# Editing a nanobody against lectin BRA-3

The target is lectin BRA-3 from Amphibalanus amphitrite.

Target sequence: MTPSLRALLVTLSLAVSVSSESCPSGWVAFRDSCYYRSTYTIEWETANEICAAIQPAARQPSVHDLVTDAFIAETLLGGDRAWLGLSRVDGVWSWSDGSADDWHYWYCDQPGATGDACVITNYAGTGKWATYRCDDPHYFVCQVHAANVTATAV

Starting nanobody: EVQLVESGGGLVQAGDSLRLSCTASGRTGGISLTAWFRQAPGKEREFVSVIIWRSGSTDYADSVRGRFSISADSAKNTVYLQMNSLKPEDTAVYYCAVHLKRRGSSRRARRSRFHWGQGTQVTVSS

Computed backbone of the complex, before any changes:
């Protein structure tokens, strides 16, 4: 099997990921962050609150470049659809972690029409994004910056 | 307001089992999930387990997966944490927390919708 460019880029990024800070058990290190993938589905808003309950500084993930998108969609999720931290409320897009709305990876004909919406990745198995109703149940991902992990001395 | 009472903690030997209970009372309508957290002396609070009431779905921290089991009795508004094969590193105060659905959410909400119990001590001696 010939790896895709996306798979190769993710592999190279894993090799250079920051590993000086331990991620919590069950979380995956990538670059300067730790990521948690759910094994169950839930609505978008509740997923974000579960992230914060697990790790106080954790939120649903923000995505600002192709390499991070490929890590989440392919490496972490294995092609499963899941919530990203992006939502539209009253015509305003925002990431759960408050980071800039500066990069998107929309599937063809996305985002959907106006109105409030939440965003999934891996629409049609593509690693690309689509808008869904925020009260639909999907798998979710949590992200926390490694420096902000609540440390445990296990 | 919702009120939570944890019970079932105690002192046990390594390898033993305990069952913790978290009973909700008061304004219990709208609870969407119940989670267990624990905090050992001098350590940060860590996630243990969660159950989603509507679906029955569960998840666990890797450190307890396969040893702990979470379940719910909706008729009693009670969630159980069955803790098997206990180890000294499981020694902690165990807290339950419930998440309440918003009754008219605002995107500017500043407070967590989790409500916490007072905790129950679990001590596992070697």
């Amino acid at each position: 099997m010939t790896p895709s460019l996306r798979a190769l880029l993710v592999t190279l990024s894993l090799a250079v990921s920051v590993s000086s800070e331990s991620c919590p058990s069950g979380w995956v290190a990538f670059r300067d962050s730790c990521y948690y993938r759910s094994t169950y589905t839930i609505e978008w808003e509740t997923a974000n609150e579960i992230c914060a309950a697990i790790q106080p500084a954790a939120r649903q993930p923000s995505v600002h470049d192709l390499v991070t998108d490929a890590f989440i969609a392919e490496t972490l999720l294995g092609g499963d659809r899941a919530w990203l931290g992006l939502s539209r409320v009253d015509g305003v897009w925002s990431w759960s972690d408050g980071s800039a709305d500066d990069w998107h990876y929309w599937y063809c004909d996305q985002p959907g029409a106006t109105g409030d919406a939440c965003v999934i990745t891996n629409y049609a198995g593509t690693g690309k994004w689509a808008t869904y109703r925020c009260d639909d149940p999907h798998y979710f991902v949590c992200q926390v910056h490694a420096a902000n992990v609540t440390a445990t001395a296990v | 307001e919702v009120q939570l009472v944890e019970s079932g903690g105690g002192l046990v030997q390594a390898g033993d089992s305990l069952r913790l209970s978290c009973t909700a009372s008061g304004r219990t309508g709208g609870i969407s999930l119940t989670a267990w957290f624990r905090q050992a002396p001098g350590k940060e609070r860590e996630f243990v387990s969660v159950i989603i009431w509507r679906s029955g779905s569960t998840d666990y921290a890797d450190s307890v997966r396969g040893r702990f089991s979470i379940s719910a009795d909706s008729a009693k508004n009670t969630v159980y944490l069955q803790m098997n094969s206990l180890k000294p590193e499981d020694t902690a105060v165990y807290y339950c927390a419930v998440h309440l659905k918003r009754r008219g959410s605002s995107r500017r909400a500043r407070r967590s919708r989790f409500h916490w119990g007072q905790g129950t001590q679990v001590t596992v001696s070697s």

All structures and outcomes here are a structural model's predictions, plausible but untested by experiment.

## Mutant 1: L33Y

Q: What does L33Y do in the binder's CDR1?

A: It is predicted to be harmful. Binder L33 rests against target I50, a simple hydrophobic pairing. With tyrosine, the model cannot place the nanobody reliably, perhaps because the larger, polar-tipped ring crowds this spot.

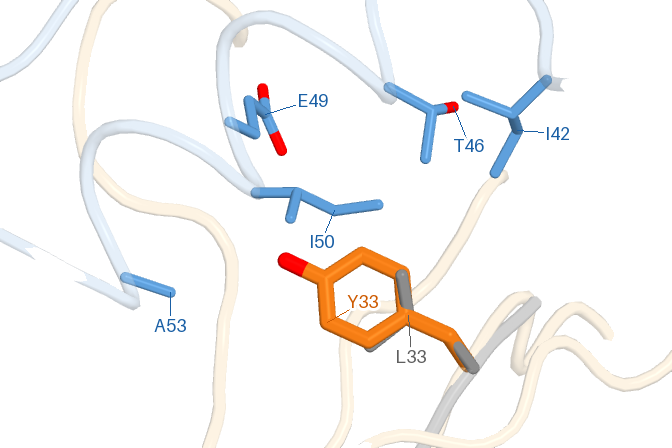
L33Y laid onto the earlier pose near target T46, I50 and A53, with the old side chain gray, the new one orange and target residues blue. The close-ups each come from a single predicted structure, whose polar contacts are dashed; the text counts only contacts that most of the models share.

## Mutant 2: R107Y

Q: How does R107Y, in CDR3, fare?

A: This mutant is expected to be a weaker binder than the baseline, still the starting design. Binder R107 only grazes target V89, yet tyrosine leaves the binding mode uncertain. So faint a contact does not explain the loss.

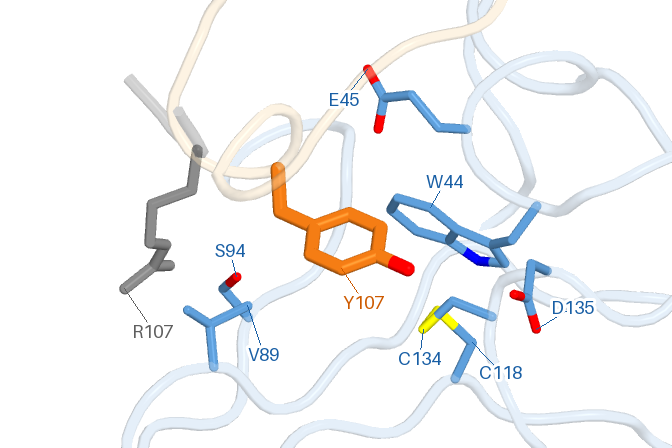
R107Y near target W44, E45, V89 and C134.

## Mutant 3: D59L

Q: What happens when D59L removes a charge from CDR2?

A: The predicted effect is negative. Binder D59 hydrogen-bonds to target Y36 and leans on target Y40. Leucine is similar in size but its side chain cannot form that bond, which may be why no dependable pose emerges.

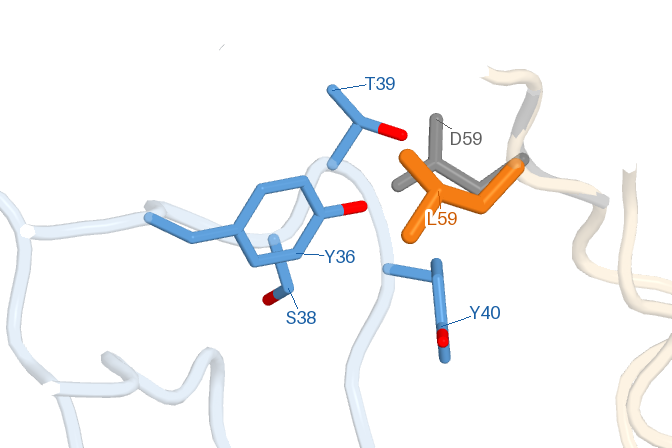
D59L laid onto the earlier pose, beside target Y36, T39 and Y40.

## Mutant 4: F114V

Q: What comes of shrinking a CDR3 side chain with F114V?

A: The mutant is predicted to bind worse. Binder F114 lies against E49 and A53 on a target helix. Valine is probably too short to cover the same surface, and the model no longer settles on a complex.

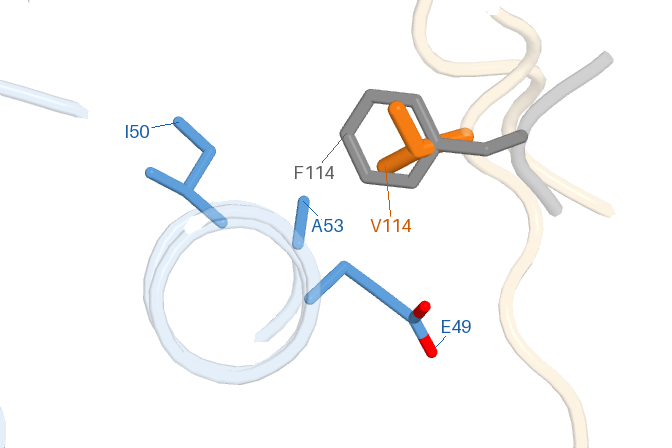
F114V beside target E49, I50 and A53.

## Mutant 5: S55D

Q: What does adding a negative charge to CDR2 with S55D do?

A: The edit is predicted to be helpful, and it joins the baseline. Binder S55 has no consistent target contact, and D55 merely brushes target T41. The larger change is next door, where binder R54 now hydrogen-bonds to the backbone and side chain of target T41 and rests on target P137. The aspartate may act by orienting this arginine.

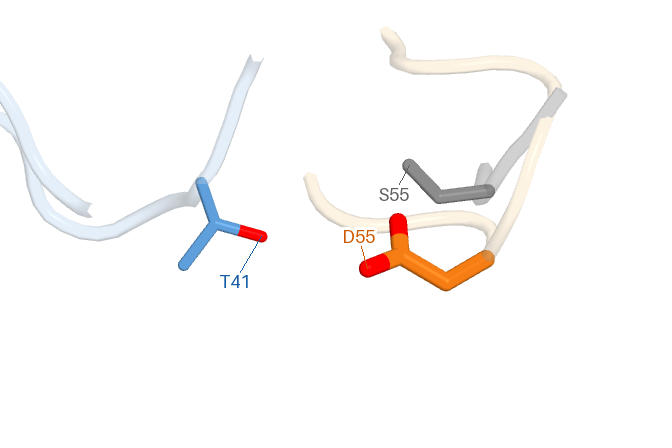
S55D beside target T41.

## Mutant 6: D59W

Q: How does the new baseline respond to D59W?

A: It is predicted to bind far worse. Tryptophan replaces the carboxylate that bonds to target Y36 beside target Y40, and the pose becomes unreliable. Together with D59L, this suggests that the site prefers a small hydrogen-bond acceptor to a hydrophobic group.

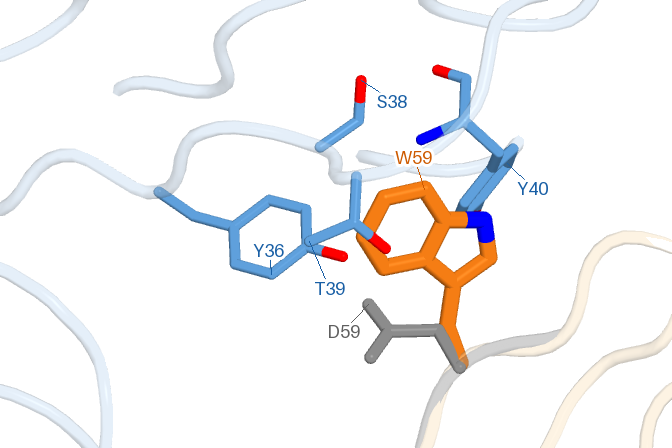
D59W laid onto the earlier pose, near target Y36, T39 and Y40.

## Mutant 7: L33M + F114M

Q: What do the flexible methionines of L33M + F114M bring?

A: Their predicted effect is negative. Binder M33 only skims target T46 and I50, where leucine sat against I50. Binder M114 keeps phenylalanine's contact with target E49 but loses target A53.

The nanobody also shifts. Its H99 switches its hydrogen bond from target E49 to T46, its R107 stops packing against target E45, and its R113 loses a salt bridge to target E49. The helix seems more loosely held, though neither edit can be blamed alone.

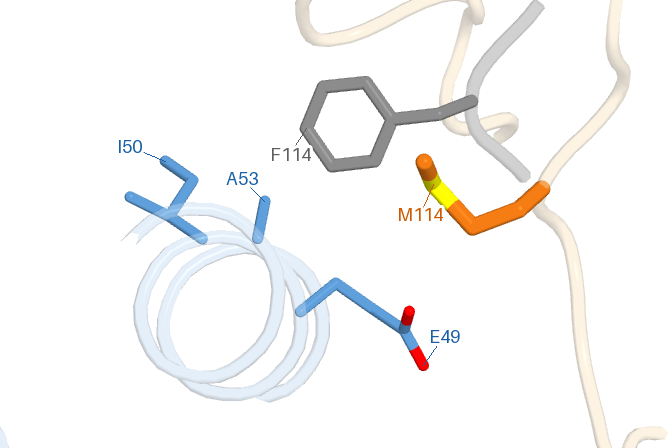
F114M beside target E49, I50 and A53.

## Mutant 8: D55N + R113T

Q: What if D55N + R113T neutralizes a charge in both CDR2 and CDR3?

A: The result is expected to be a much weaker binder. In the baseline, binder D55 lightly touches target T41, while binder R113 holds target E49 through a salt bridge and a backbone hydrogen bond. The mutant has no trustworthy pose. Losing the salt bridge could matter, as could losing aspartate's possible support of binder R54, but the pair does not separate these effects.

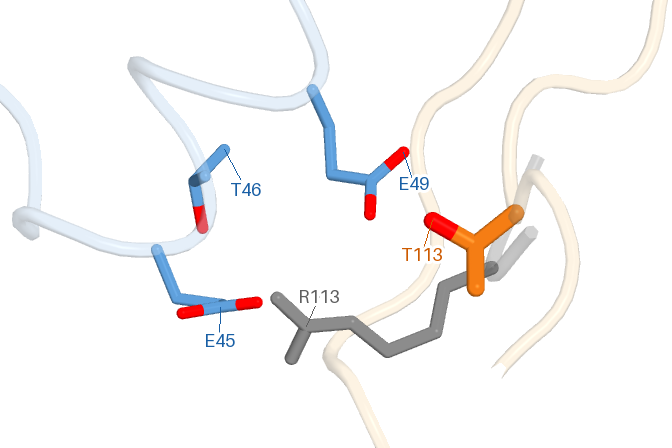
R113T near target E45, T46 and E49.

## Mutant 9: V50Y

Q: How does CDR2 take an aromatic ring through V50Y?

A: The edit is predicted to be very harmful. Binder V50 already sits against target Y40, so tyrosine plausibly overfills the space. The model finds no convincing placement for this nanobody.

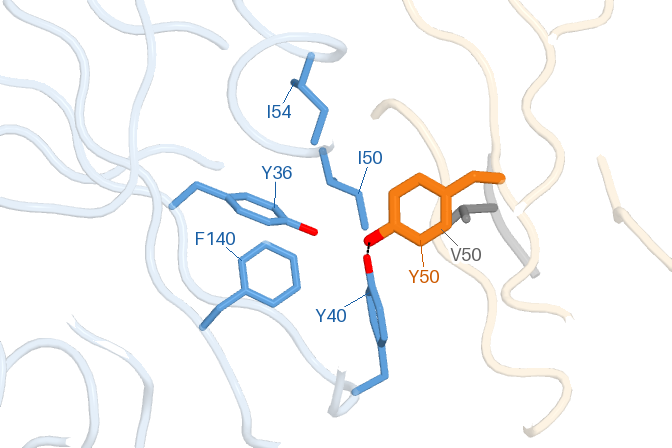
V50Y among target Y36, Y40, I50, I54 and F140.

## Mutant 10: R107V

Q: What does a small hydrophobic residue do in R107V?

A: It is predicted to be harmless, with no clear gain, so the baseline keeps arginine. There, binder R107 now lies against target E45 and V89, forming a salt bridge with E45 and a hydrogen bond with target S87. Valine instead nestles against target W44, V89 and C134.

Elsewhere, binder K101 meets target E43 and binder R108 forms a salt bridge with target D116, while binder R113 loses its bridge to target E49. These trades appear to cancel.

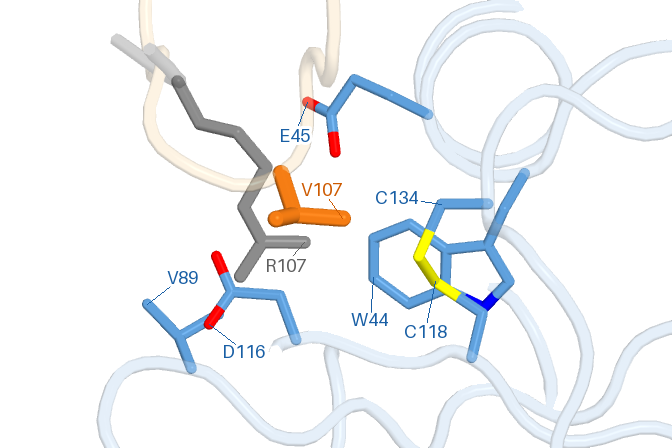
R107V with the old binder laid onto the new pose, near target W44, E45, V89 and C134.

## Mutant 11: S57W

Q: What follows from enlarging a CDR2 side chain with S57W?

A: The predicted effect is strongly negative. Binder S57 just reaches target Y40, and with tryptophan the arrangement of the complex is uncertain. A light contact need not mean spare room, and the bulky ring may obstruct the loop's approach.

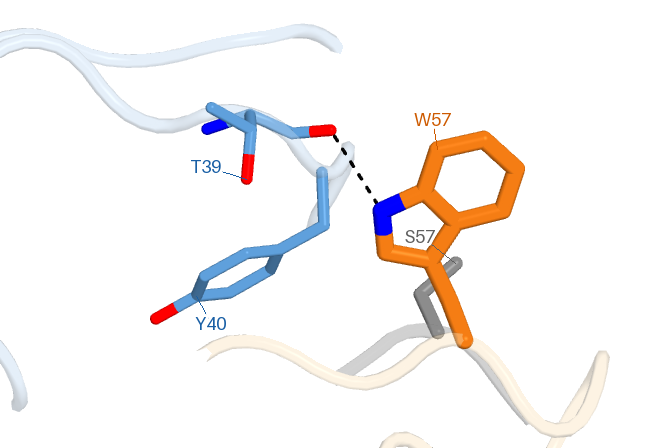
S57W beside target T39 and Y40.

## Mutant 12: R102H

Q: Does R102H, in CDR3, make a difference?

A: The mutant is predicted to bind about as well as the baseline and is not carried forward. Binder R102 forms a salt bridge with target E49, whereas histidine hydrogen-bonds to it and rests on target E45. Binder R107 loses its packing against target E45, and binder R113 its salt bridge to target E49. Histidine's contacts may offset these losses.

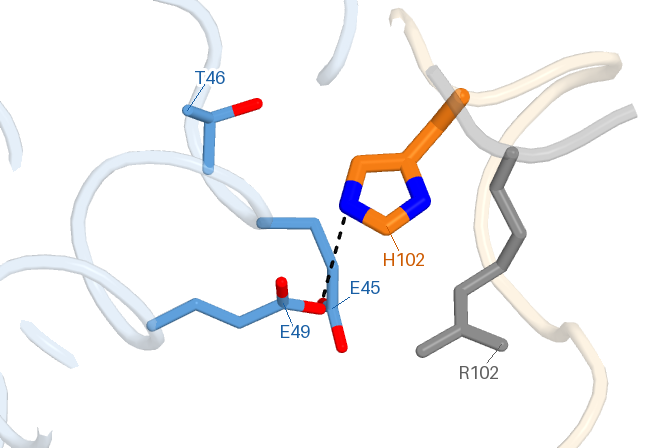
R102H near target E45, T46 and E49.

## Mutant 13: I52V

Q: What does trimming one carbon from CDR2 with I52V do?

A: This mutant is expected to be a much stronger binder and becomes the baseline. Valine touches target Y40 and I42, just as isoleucine does. The gains lie elsewhere: binder L33 now meets target I42 and T46, and the binder's framework R45 hydrogen-bonds to the backbone of target A53. The smaller side chain may let the whole nanobody seat more closely.

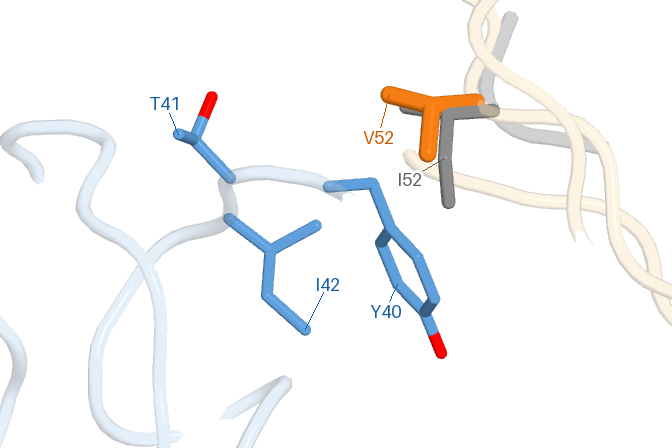
I52V beside target Y40, T41 and I42.

## Mutant 14: S106L + R113N

Q: How does the CDR3 pair S106L + R113N fare?

A: It is predicted to bind better, and both edits enter the baseline. Binder S106 has no lasting target contact, but leucine reaches target E45, V89 and C134, a partly hydrophobic patch that should suit it. Binder R113's packing against target E49 gives way to a backbone hydrogen bond from N113.

New hydrogen bonds also link binder S32 to target T46 and binder S112 to target E49. Since the edits arrive together, neither can claim the credit.

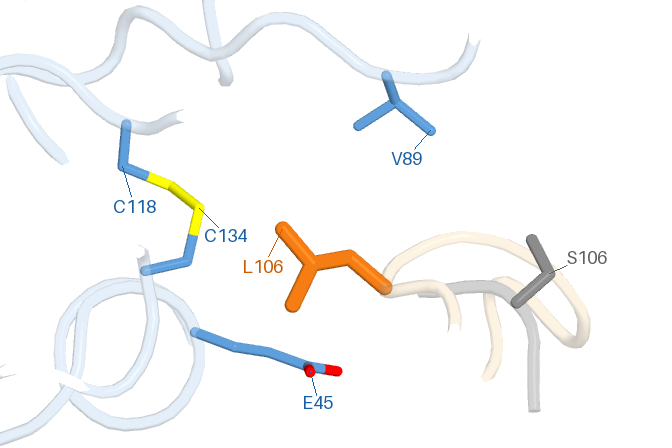
S106L with the old binder laid onto the new pose, near target E45, V89, C118 and C134.

## Mutant 15: S112N

Q: What happens when S112N lengthens a polar side chain in CDR3?

A: The edit is predicted to be harmful. Binder S112 hydrogen-bonds to target E49, which asparagine only grazes. Binder N113 gains a hydrogen bond to target E45, but those from binder S32 to target T46 and from binder R45 to the target A53 backbone disappear. Serine's short reach seems to fit this network better.

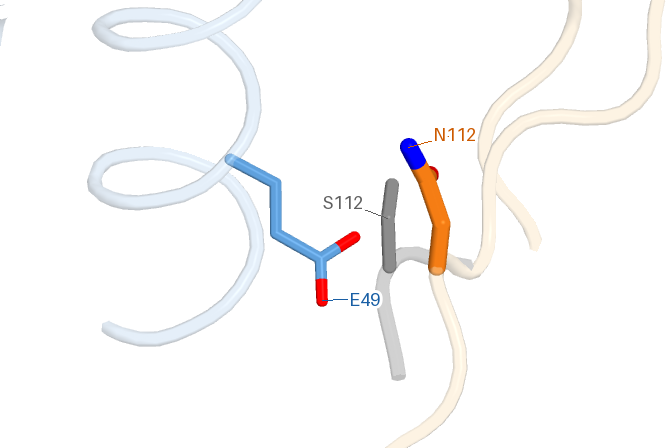
S112N beside target E49.

## Mutant 16: R110T

Q: What does removing a CDR3 charge with R110T do?

A: The predicted effect is neutral, and the baseline stays. Neither arginine nor threonine makes a persistent target contact here, which probably explains the indifference.

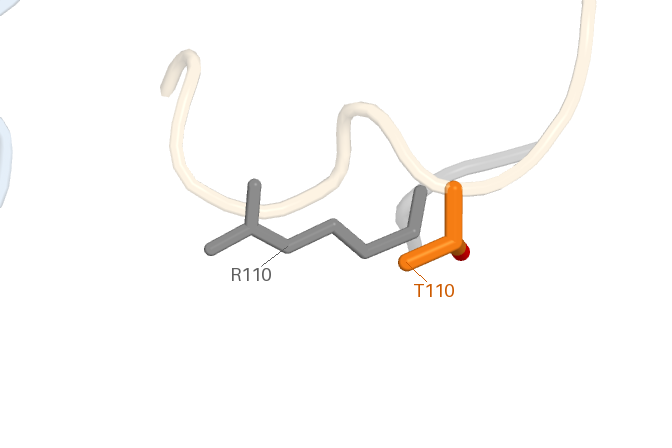
R110T, with no target residue close enough to draw.

## What this target wants

The best design carries I52V + S55D + S106L + R113N. It is predicted to bind far better than the start, with a confidently modelled interface.

Final nanobody: EVQLVESGGGLVQAGDSLRLSCTASGRTGGISLTAWFRQAPGKEREFVSVIVWRDGSTDYADSVRGRFSISADSAKNTVYLQMNSLKPEDTAVYYCAVHLKRRGSLRRARRSNFHWGQGTQVTVSS

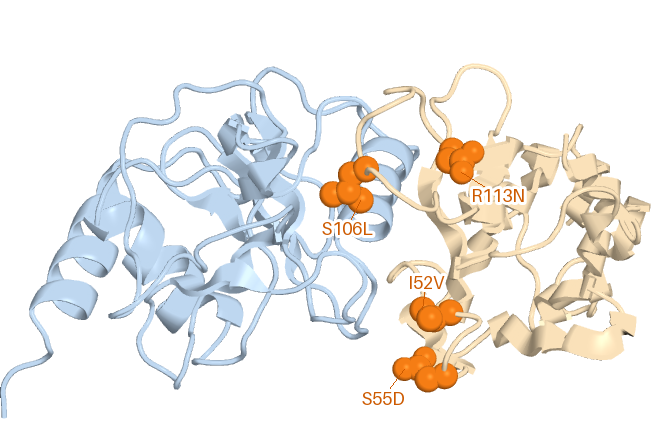
The final complex, with the target pale blue, the binder pale orange and side chains that differ from the start as orange spheres.

Around target Y40 and I42, the predictions favor compact side chains, with valines at binder positions 50 and 52 and serine at 57. Binder D59 supplies hydrogen bonds to target Y36 and T39, and binder R54 engages target T41, apparently helped by its neighbor D55.

Along the target helix, they favor binder L33 against target I42 and T46, and the broad ring of binder F114 across target E49, I50 and A53. The binder's framework adds F37 and R45 at target A53, and F47 at target I54. Target T46 and E49 suit hydrogen-bond donors, provided by binder S32, H99, S112 and the N113 backbone. Binder K101 and R102 complement the target's acidic E43, E45 and E49, although histidine does about as well at 102. Binder L106, tested only alongside N113, covers the patch at target V89 and C134.

The predictions argue against large aromatics at binder positions 33, 50, 57, 59 and 107, leucine at 59, valine at 114 and asparagine at 112, as well as the pairs L33M + F114M and D55N + R113T. Overall, they favor a compact CDR2 surface and a CDR3 that combines hydrophobic cover with polar partners for the target's glutamates.